# Side-chain substitutions in a minibinder against a Patella globin

The starting design was a helical minibinder of 73 residues, modelled with its first and third helices lying against a globin from Patella, possibly one domain of a larger protein. All structures and binding outcomes here are computational predictions that only experiments could confirm.

Target sequence: MGCGGSKTKNHKHLIGLLTEDDKHNLQHSWRHFTSQDVVEGGMNIFLYIFKKHPEVKQLFHFVGNGDTSESLKSNHRFRSHVGLFCETISIAVEEIRGLEYVLIFLRDLGTKHNLYGATPKYIQTAGEGITHALRKRLGNKFTSEVESSWNKFYKILAASMIKGMQGDTMTIS

Starting binder: MEEIRRALRRLQREIVRAKVEGDDPYEELLERARGIQRAIDEAGDGDPEARRWAEFLIRVLEHMLRVVKRFNR

Predicted structure:
């Protein structure tokens, strides 16, 4: 029997798929994104998701079915949620060289989201929203290489959240 | 050591709950995280994973507090 759990090995393997260029691309592009109003830029993540998958709006109790993009932009609870979501991304980017604690935290977060009806499809779609918002704000600086780095990174984060949603409760013991 | 790890696990779950539910207990949770960190320091270096875990949770709480303070709480 190996000494690390298989779950710990899986995290280290996935983290090892990020090259030094990937880490640079993630940190540099995210710093550029957060150099302006983070909530304004981050709202595009959720507006993209809602446009592509309108049924997802129902997971947000502060969002009415009749809310438009314009009415959501001024909604204080929506703006607060966007801020907290983006700060989670900031934590993951800052911890890029020590992701295992981020991934364990995200697994617990996934477990809690499952209790409120979120689905793996929503988690996967959030990645498309992130790259959409980055592309919109960064323009030509959001190259296909930078996008590839974000896709790799988000797949790692999403896998951990989805494991939590599937009932794989993680404890550090 | 088991007590310290249990406290960290409980703290993490409370942070996750607060984040999902939109509560703002982050100042109280940060004080609790720093208390756990002090307990780890006093126990010496018997559990470096617990120390790194506590440090991570403190950073998470500091991030959450920055967001909350910017949003006028």
């Amino acid at each position: 029997m190996g000494c690390g759990g298989s779950k710990t090995k899986n995290h280290k393997h996935l983290i090892g798929l990020l090259t030094e260029d990937d880490k640079h691309n993630l940190q540099h592009s995210w710093r550029h994104f957060t150099s302006q109003d983070v909530v304004e830029g981050g709202m595009n993540i959720f507006l993209y998701i809602f446009k592509k998958h309108p049924e997802v709006k129902q997971l947000f109790h502060f969002v009415g079915n009749g809310d438009t993009s314009e009415s959501l932009k001024s909604n204080h609870r929506f703006r607060s949620h966007v801020g907290l979501f983006c700060e989670t991304i900031s934590i993951a980017v800052e911890e890029i060289r020590g992701l295992e604690y981020v991934l364990i935290f995200l697994r617990d977060l996934g477990t809690k989201h499952n209790l409120y009806g979120a689905t793996p499809k929503y988690i996967q779609t959030a990645g498309e929203g992130i790259t959409h918002a980055l592309r919109k704000r960064l323009g030509n600086k959001f190259t296909s290489e930078v996008e590839s780095s974000w896709n790799k990174f988000y797949k790692i984060l999403a896998a951990s959240m989805i494991k939590g949603m599937q009932g794989d409760t993680m404890t550090i013991s | 050591m088991e007590e310290i790890r249990r406290a960290l696990r409980r703290l993490q779950r409370e942070i996750v709950r607060a984040k999902v539910e939109g509560d703002d207990p982050y100042e109280e949770l940060l004080e609790r995280a720093r208390g756990i960190q002090r307990a780890i320091d006093e126990a010496g270096d018997g559990d470096p994973e617990a120390r790194r875990w506590a440090e991570f949770l403190i950073r998470v709480l500091e991030h959450m507090l920055r967001v909350v303070k910017r949003f006028n709480r």

Binder helix 1 covered the target's F105, L109, K112 and Y116. Helix 3 ran from the target's Y101, past the acidic E95, E94 and E87, to V39. Each step altered the running best and was scored against it for predicted binding. All substitutions were in the binder.

## 1. V16E

Binder V16 sat among the target's F105, D108, L109 and K112. With glutamate there, the design was far inferior by the score. No reliable binding pose emerged, probably because a carboxylate is poorly suited to a spot between nonpolar side chains and beside an aspartate.

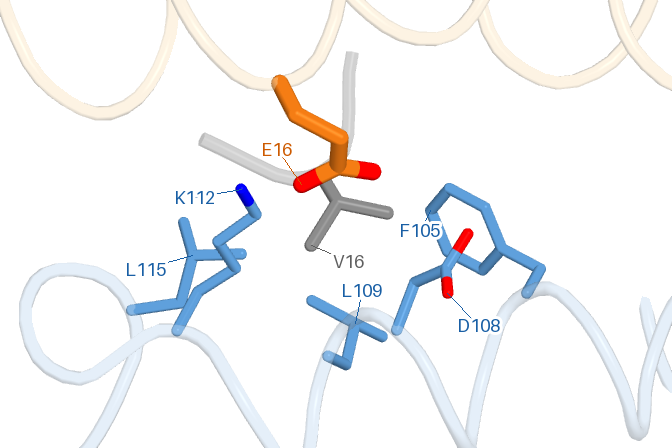
V16E beside target F105, D108, L109 and K112, with the old side chain gray, the new one orange and target residues blue. These views use one predicted model apiece and draw its polar contacts as dashes; the text goes by what most predictions agree on, which may be fewer bonds.

## 2. I15F and V16H

Both original residues touched target F105, with V16 also meeting D108, L109 and K112. The score rated this pair inferior. The binder adopted a different pose, in which F15 still met target F105 but H16 only grazed I104 and D108. Histidine may have been too bulky or polar, although I15F could also have contributed.

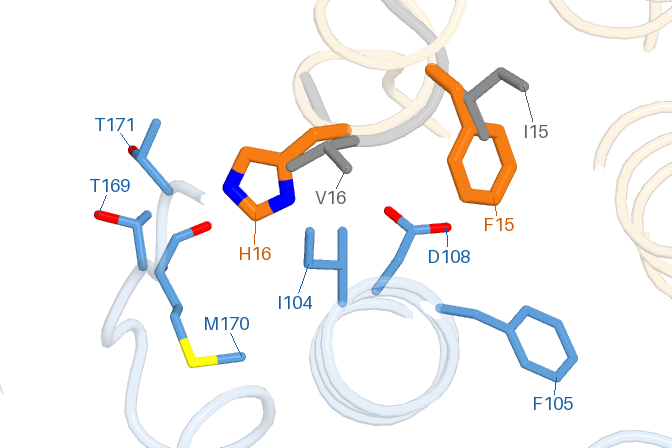
V16H and I15F near target I104, F105 and D108, with the old binder laid onto the new pose.

## 3. R9Y and W53K

Binder R9 brushed target S173, and W53 rested against target Y101. The variant was inferior by the score. Neither new residue held a steady contact, the pose shifted, and binder R17 and V20 left target K112. Losing the aromatic partner of Y101 was a plausible cause.

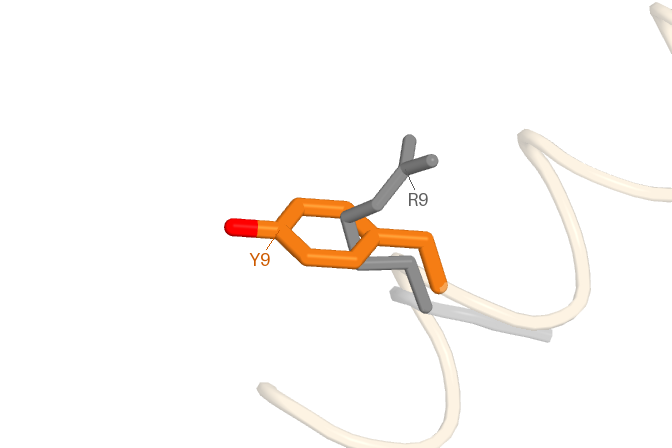
R9Y, with the old binder laid onto the new pose and no target residue close enough to draw.

## 4. W53Y and H63R

Binder W53 touched target Y101, while H63 lay against target E87 and I91 and hydrogen-bonded to E87 and E94. This design was superior by the score and became the running best.

Y53 kept Y101 and also reached target I172. R63 retained its packing and formed salt bridges with both glutamates, a natural role for a long, positive side chain. Binder R5 and V68 gained contact with target I172 and L84, respectively. Either substitution could have supplied the benefit.

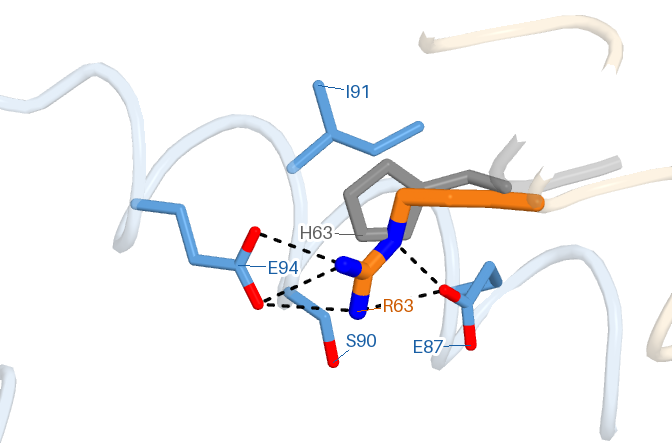
H63R beside target E87, S90, I91 and E94.

## 5. Q12Y, F56S and R59K

Binder Q12 lay against target I104 and F105, hydrogen-bonding to the I104 backbone and to D108. F56 contacted target E95, Y101, V102 and F105, and R59 formed a salt bridge with E95. By the score, the variant was far inferior. It could not be placed reliably on the target. Serine probably left a nonpolar gap at position 56, though the other substitutions may have added to the damage.

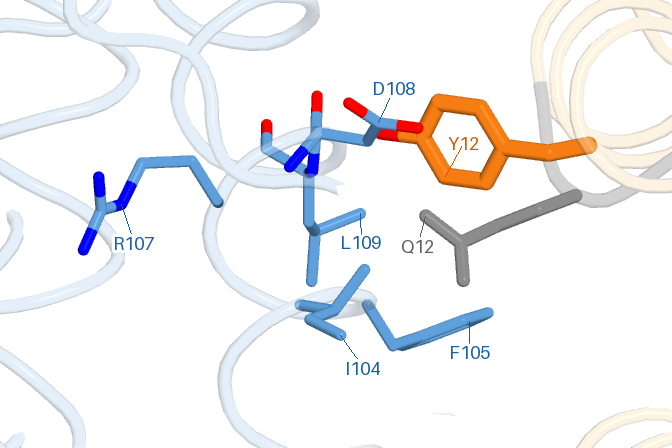
Q12Y near target I104, F105 and D108, with the variant laid onto the earlier design's pose.

## 6. Q12L and E21H

Binder Q12 hydrogen-bonded to target I104 and D108, and E21 to target Y116. Replacing both gave a design far inferior by the score. H21 preserved the bond to Y116, whereas L12 touched target F105 and D108 without hydrogen bonding. Binder R5 and K19 also lost target I172 and T88, respectively. The missing glutamine amide was the likelier cause, since leucine offers an aspartate no polar partner.

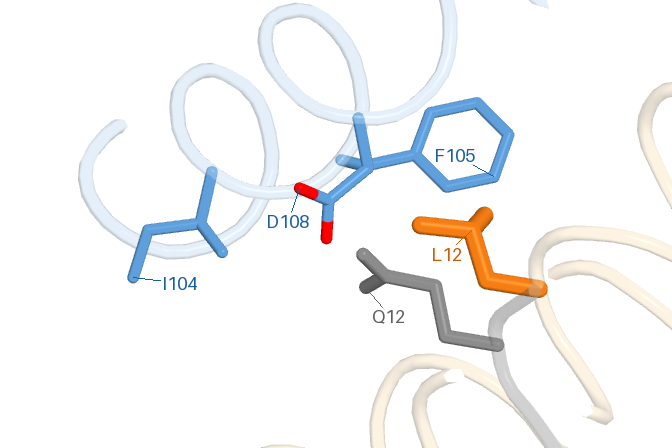
Q12L beside target I104, F105 and D108.

## 7. V20N, E49L and R52Y

Binder V20 rested against target K112 and Y116. E49 and R52 both touched target Y101, with E49 hydrogen-bonding to it while lying near the like-charged E100. The combination proved far inferior by the score. The model found no dependable pose, perhaps because contacts on both binder helices were disturbed at once.

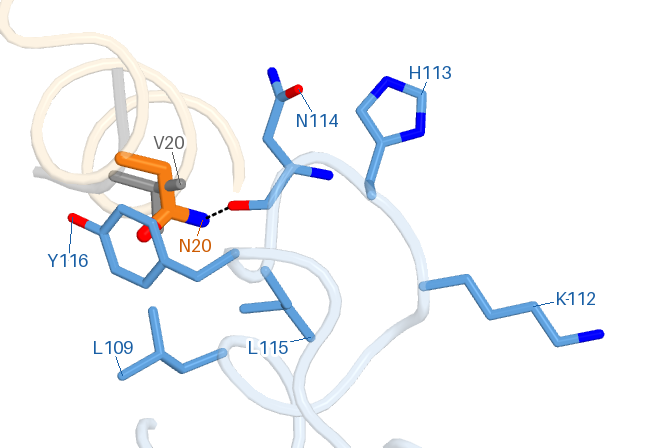
V20N near target L109, K112, H113 and Y116.

## 8. M64S

Binder M64 lay against target L84. The serine variant was superior by the score and replaced the running best. S64 only skimmed L84, and binder K19 moved from target T88 to F105. A smaller side chain may have eased crowding, but the contacts did not clearly explain the gain.

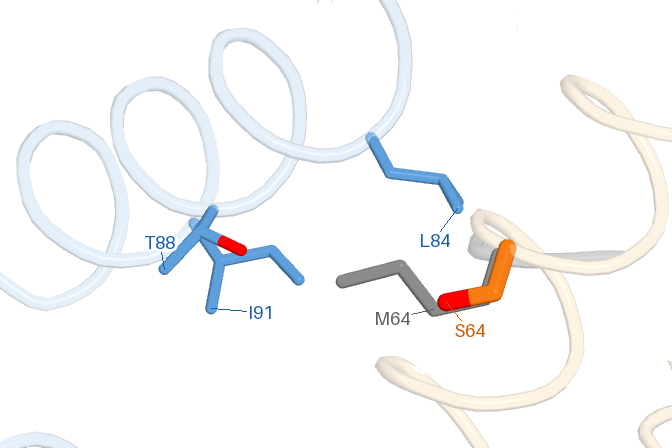
M64S near target L84, T88 and I91.

## 9. R9E, V16I and R17E

Binder R9 now touched target T171 and hydrogen-bonded to the backbone of I172 and S173. V16 occupied its site by target F105, and R17 had no steady partner. The score placed the variant as inferior to the running best.

E17 gained a salt bridge with target K112 and I16 kept valine's partners, but E9 held no steady contact. Binder Q12 lost target I104, and R5 lost I172. These losses apparently outweighed the new charge pair.

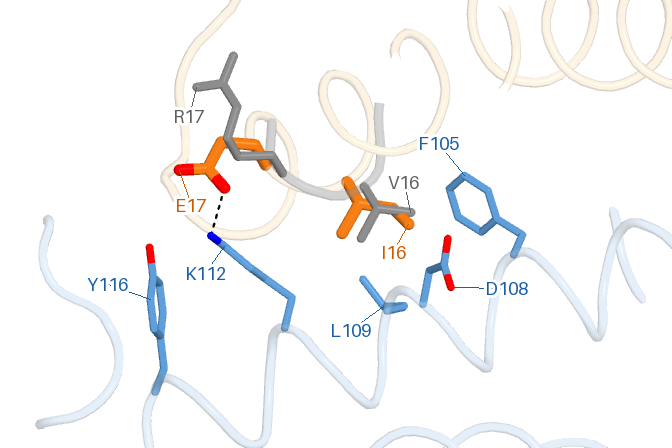
V16I and R17E near target F105, D108, L109 and K112.

## 10. N72Y

Binder N72 made no lasting contact with the target. The score was about the same with tyrosine, and the substitution was not kept. Y72 also stayed clear of the interface. Backbone hydrogen bonds appeared from binder K19 to target H81 and from E21 to target H61, without evident benefit.

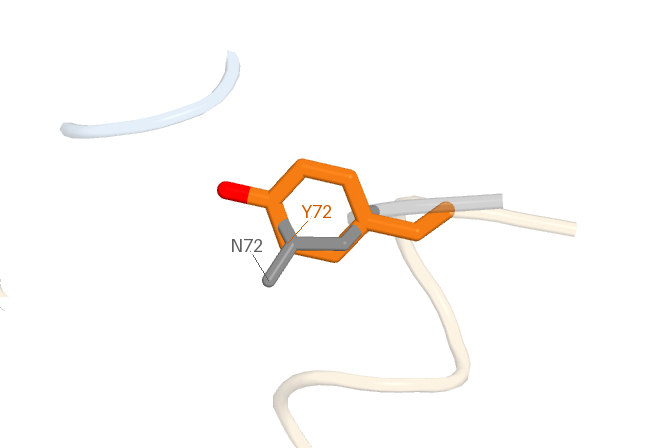
N72Y, with no target residue close enough to draw.

## 11. V16I

This step changed only binder V16, the neighbour of target F105, D108, L109 and K112. Isoleucine was inferior by the score. It met the same residues, and binder E21 gained a backbone hydrogen bond to target H61, but Q12 again lost its packing and hydrogen bond with target I104. Together with the glutamate and histidine variants, this suggested a site with little room beyond valine.

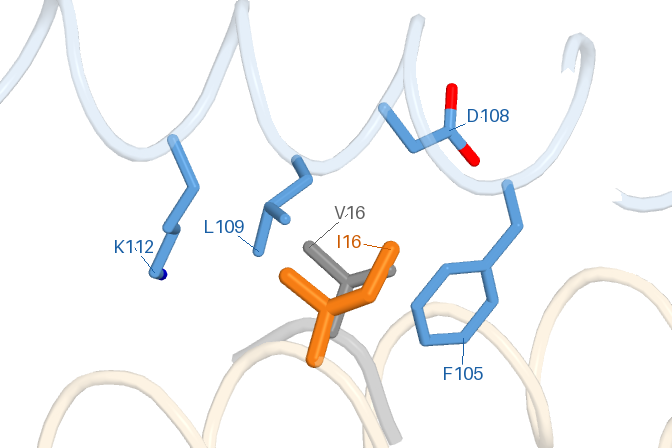
V16I among target F105, D108, L109 and K112.

## 12. R52W and R59A

Binder R52 leaned against target Y101, and R59 paired with target E95. The resulting design was far inferior by the score and had no trustworthy pose. Alanine could not form the salt bridge, and tryptophan may have crowded Y101, but their effects were not separated.

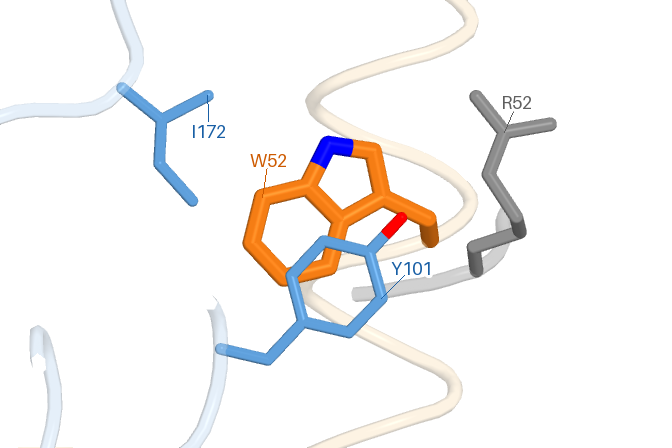
R52W near target Y101 and I172.

## 13. R9N, Y53L and V67L

Binder R9 engaged target T171, I172 and S173. Y53 touched target Y101 and I172, and V67 met target G83, L84 and E87. The score marked the variant as far inferior.

L67 kept the same partners, but L53 retained only Y101 and N9 had no stable contact. Binder R5 lost target I172, and Q12 lost I104. These scattered losses may have added up.

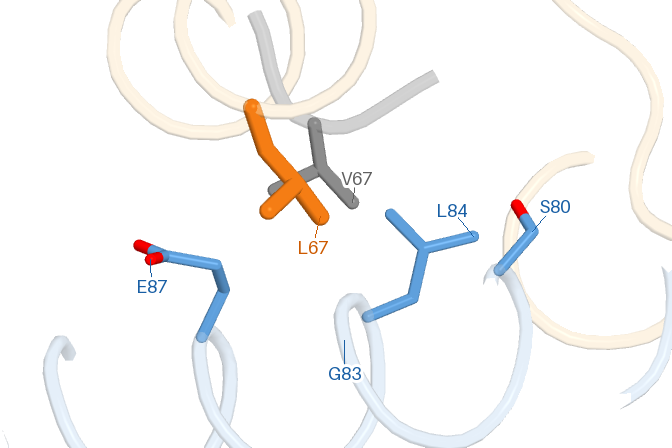
V67L beside target S80, G83, L84 and E87.

## 14. L65I

Binder L65 had no persistent target contact. Isoleucine left the score essentially unchanged and was not carried forward. It made no steady contact either, as expected of a conservative exchange outside the interface.

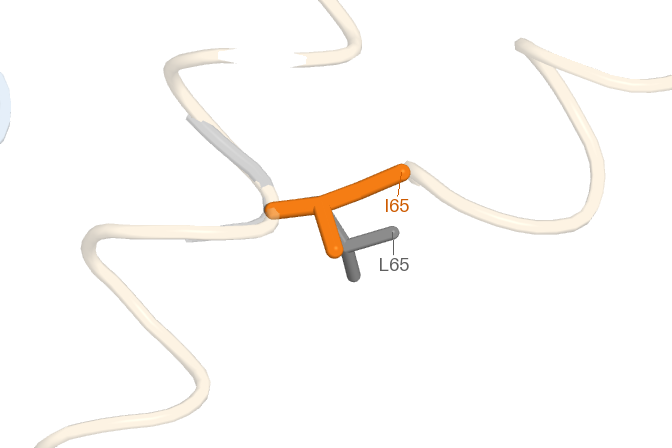
L65I, with no target residue near enough to draw.

## 15. R9E, R17E and K19Y

Binder R9 contacted target T171, I172 and S173, R17 lacked a steady partner, and K19 touched target F105. This combination was superior by the score and became the running best.

Y19 spread across target L84, F105 and L109, with a backbone hydrogen bond to H81. E17 lay against target K112 and formed a salt bridge with it. E9 only brushed target T171, and binder E49 lost a backbone hydrogen bond to target Y101. Step 9 had combined the same glutamates with V16I, so the contrast could reflect keeping valine, adding a ring to a nonpolar patch, or both.

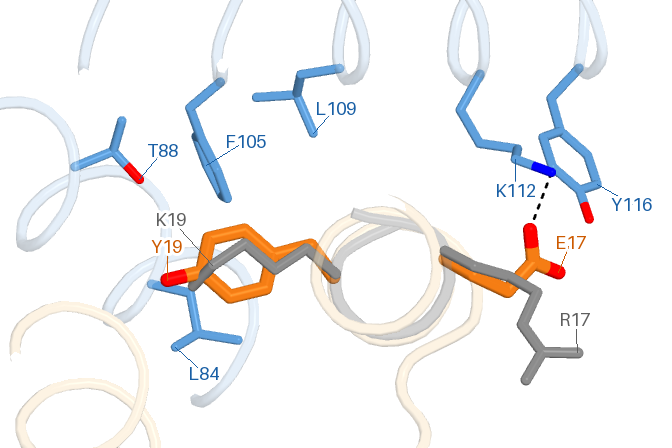
K19Y and R17E near target L84, F105, L109 and K112.

## 16. R52Q, R63F and F71Y

Binder R52 touched target Y101, R63 formed salt bridges with target E87 and E94, and F71 met target V39, R79 and S80. The variant came out far inferior by the score.

Q52 kept Y101, while Y71 exchanged S80 for a backbone hydrogen bond to target H76. Binder R5 lost target I172, and E49 rearranged its bonding to Y101. F63 lay against target E87, I91 and E94 without any charge pairing, which was the most plausible cost.

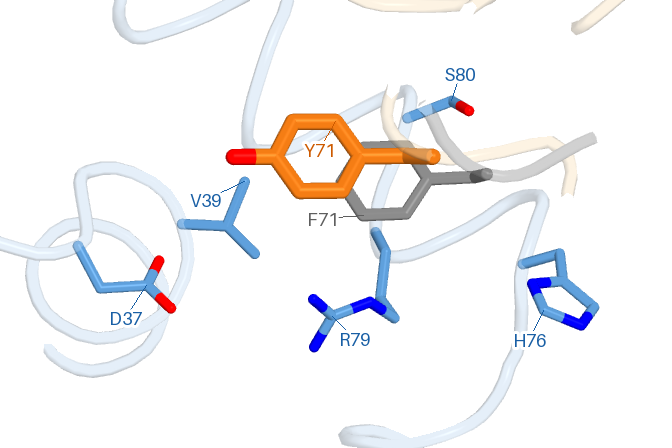
F71Y near target V39, H76, R79 and S80.

## 17. I15W

Binder I15 rested against target F105. By the score, tryptophan was inferior. W15 still met F105, and binder Y19 and Y26 gained contacts around target H81, L84 and F85. However, binder Q12 lost its packing against target I104 and F105 and its hydrogen bond to I104, suggesting that the large ring displaced it.

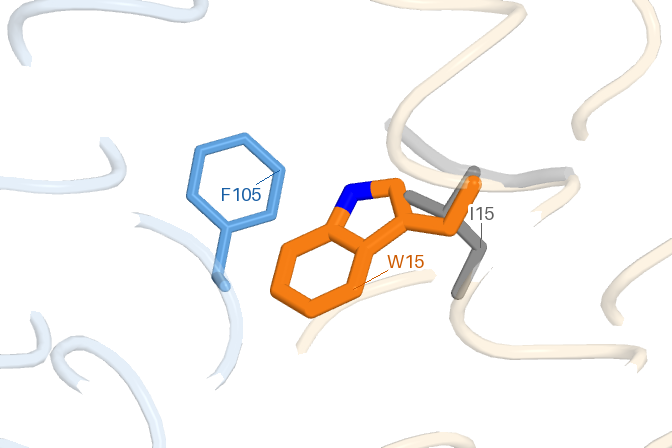
I15W beside target F105.

## What the target favors

The best design came from step 15 and carried R9E, R17E, K19Y, W53Y, H63R and M64S. It was far superior to the start by the score, with a confidently predicted interface.

Final binder: MEEIRRALERLQREIVEAYVEGDDPYEELLERARGIQRAIDEAGDGDPEARRYAEFLIRVLERSLRVVKRFNR

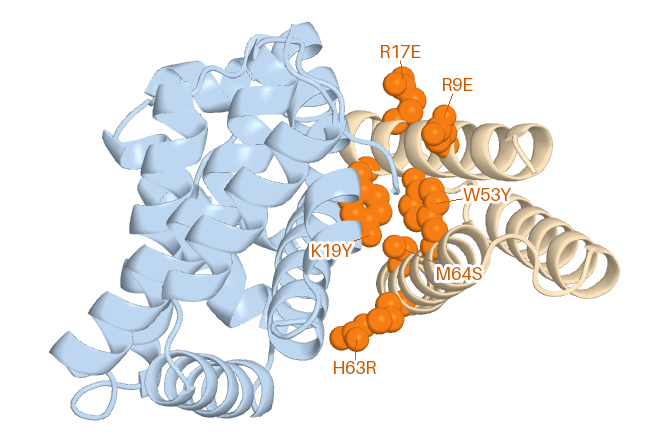
The final complex, with the target pale blue, the binder pale orange and side chains that differ from the start as orange spheres.

The predictions favor a nonpolar centre around target F105, covered by binder I15, V16, Y19, F56 and V60. Position 16 suited the small valine, and position 12 a glutamine able to hydrogen-bond to target D108 and the I104 backbone. Binder Y53 and R52 met target Y101, V20 and E21 met Y116, and V67, V68 and F71 covered the region of target L84 and V39. A small serine was preferred to methionine at binder position 64.

Around this centre, the predictions favor complementary charges: binder R59 and R63 facing target E95, E87 and E94, and binder E17 facing target K112. Most of these preferences rested on combined substitutions and remain inferences. The modelled results argue against extra bulk at binder positions 15 and 16, charge at 16, loss of the aromatic rings at 53 and 56, and removal of the polar side chains at 12, 59 and 63.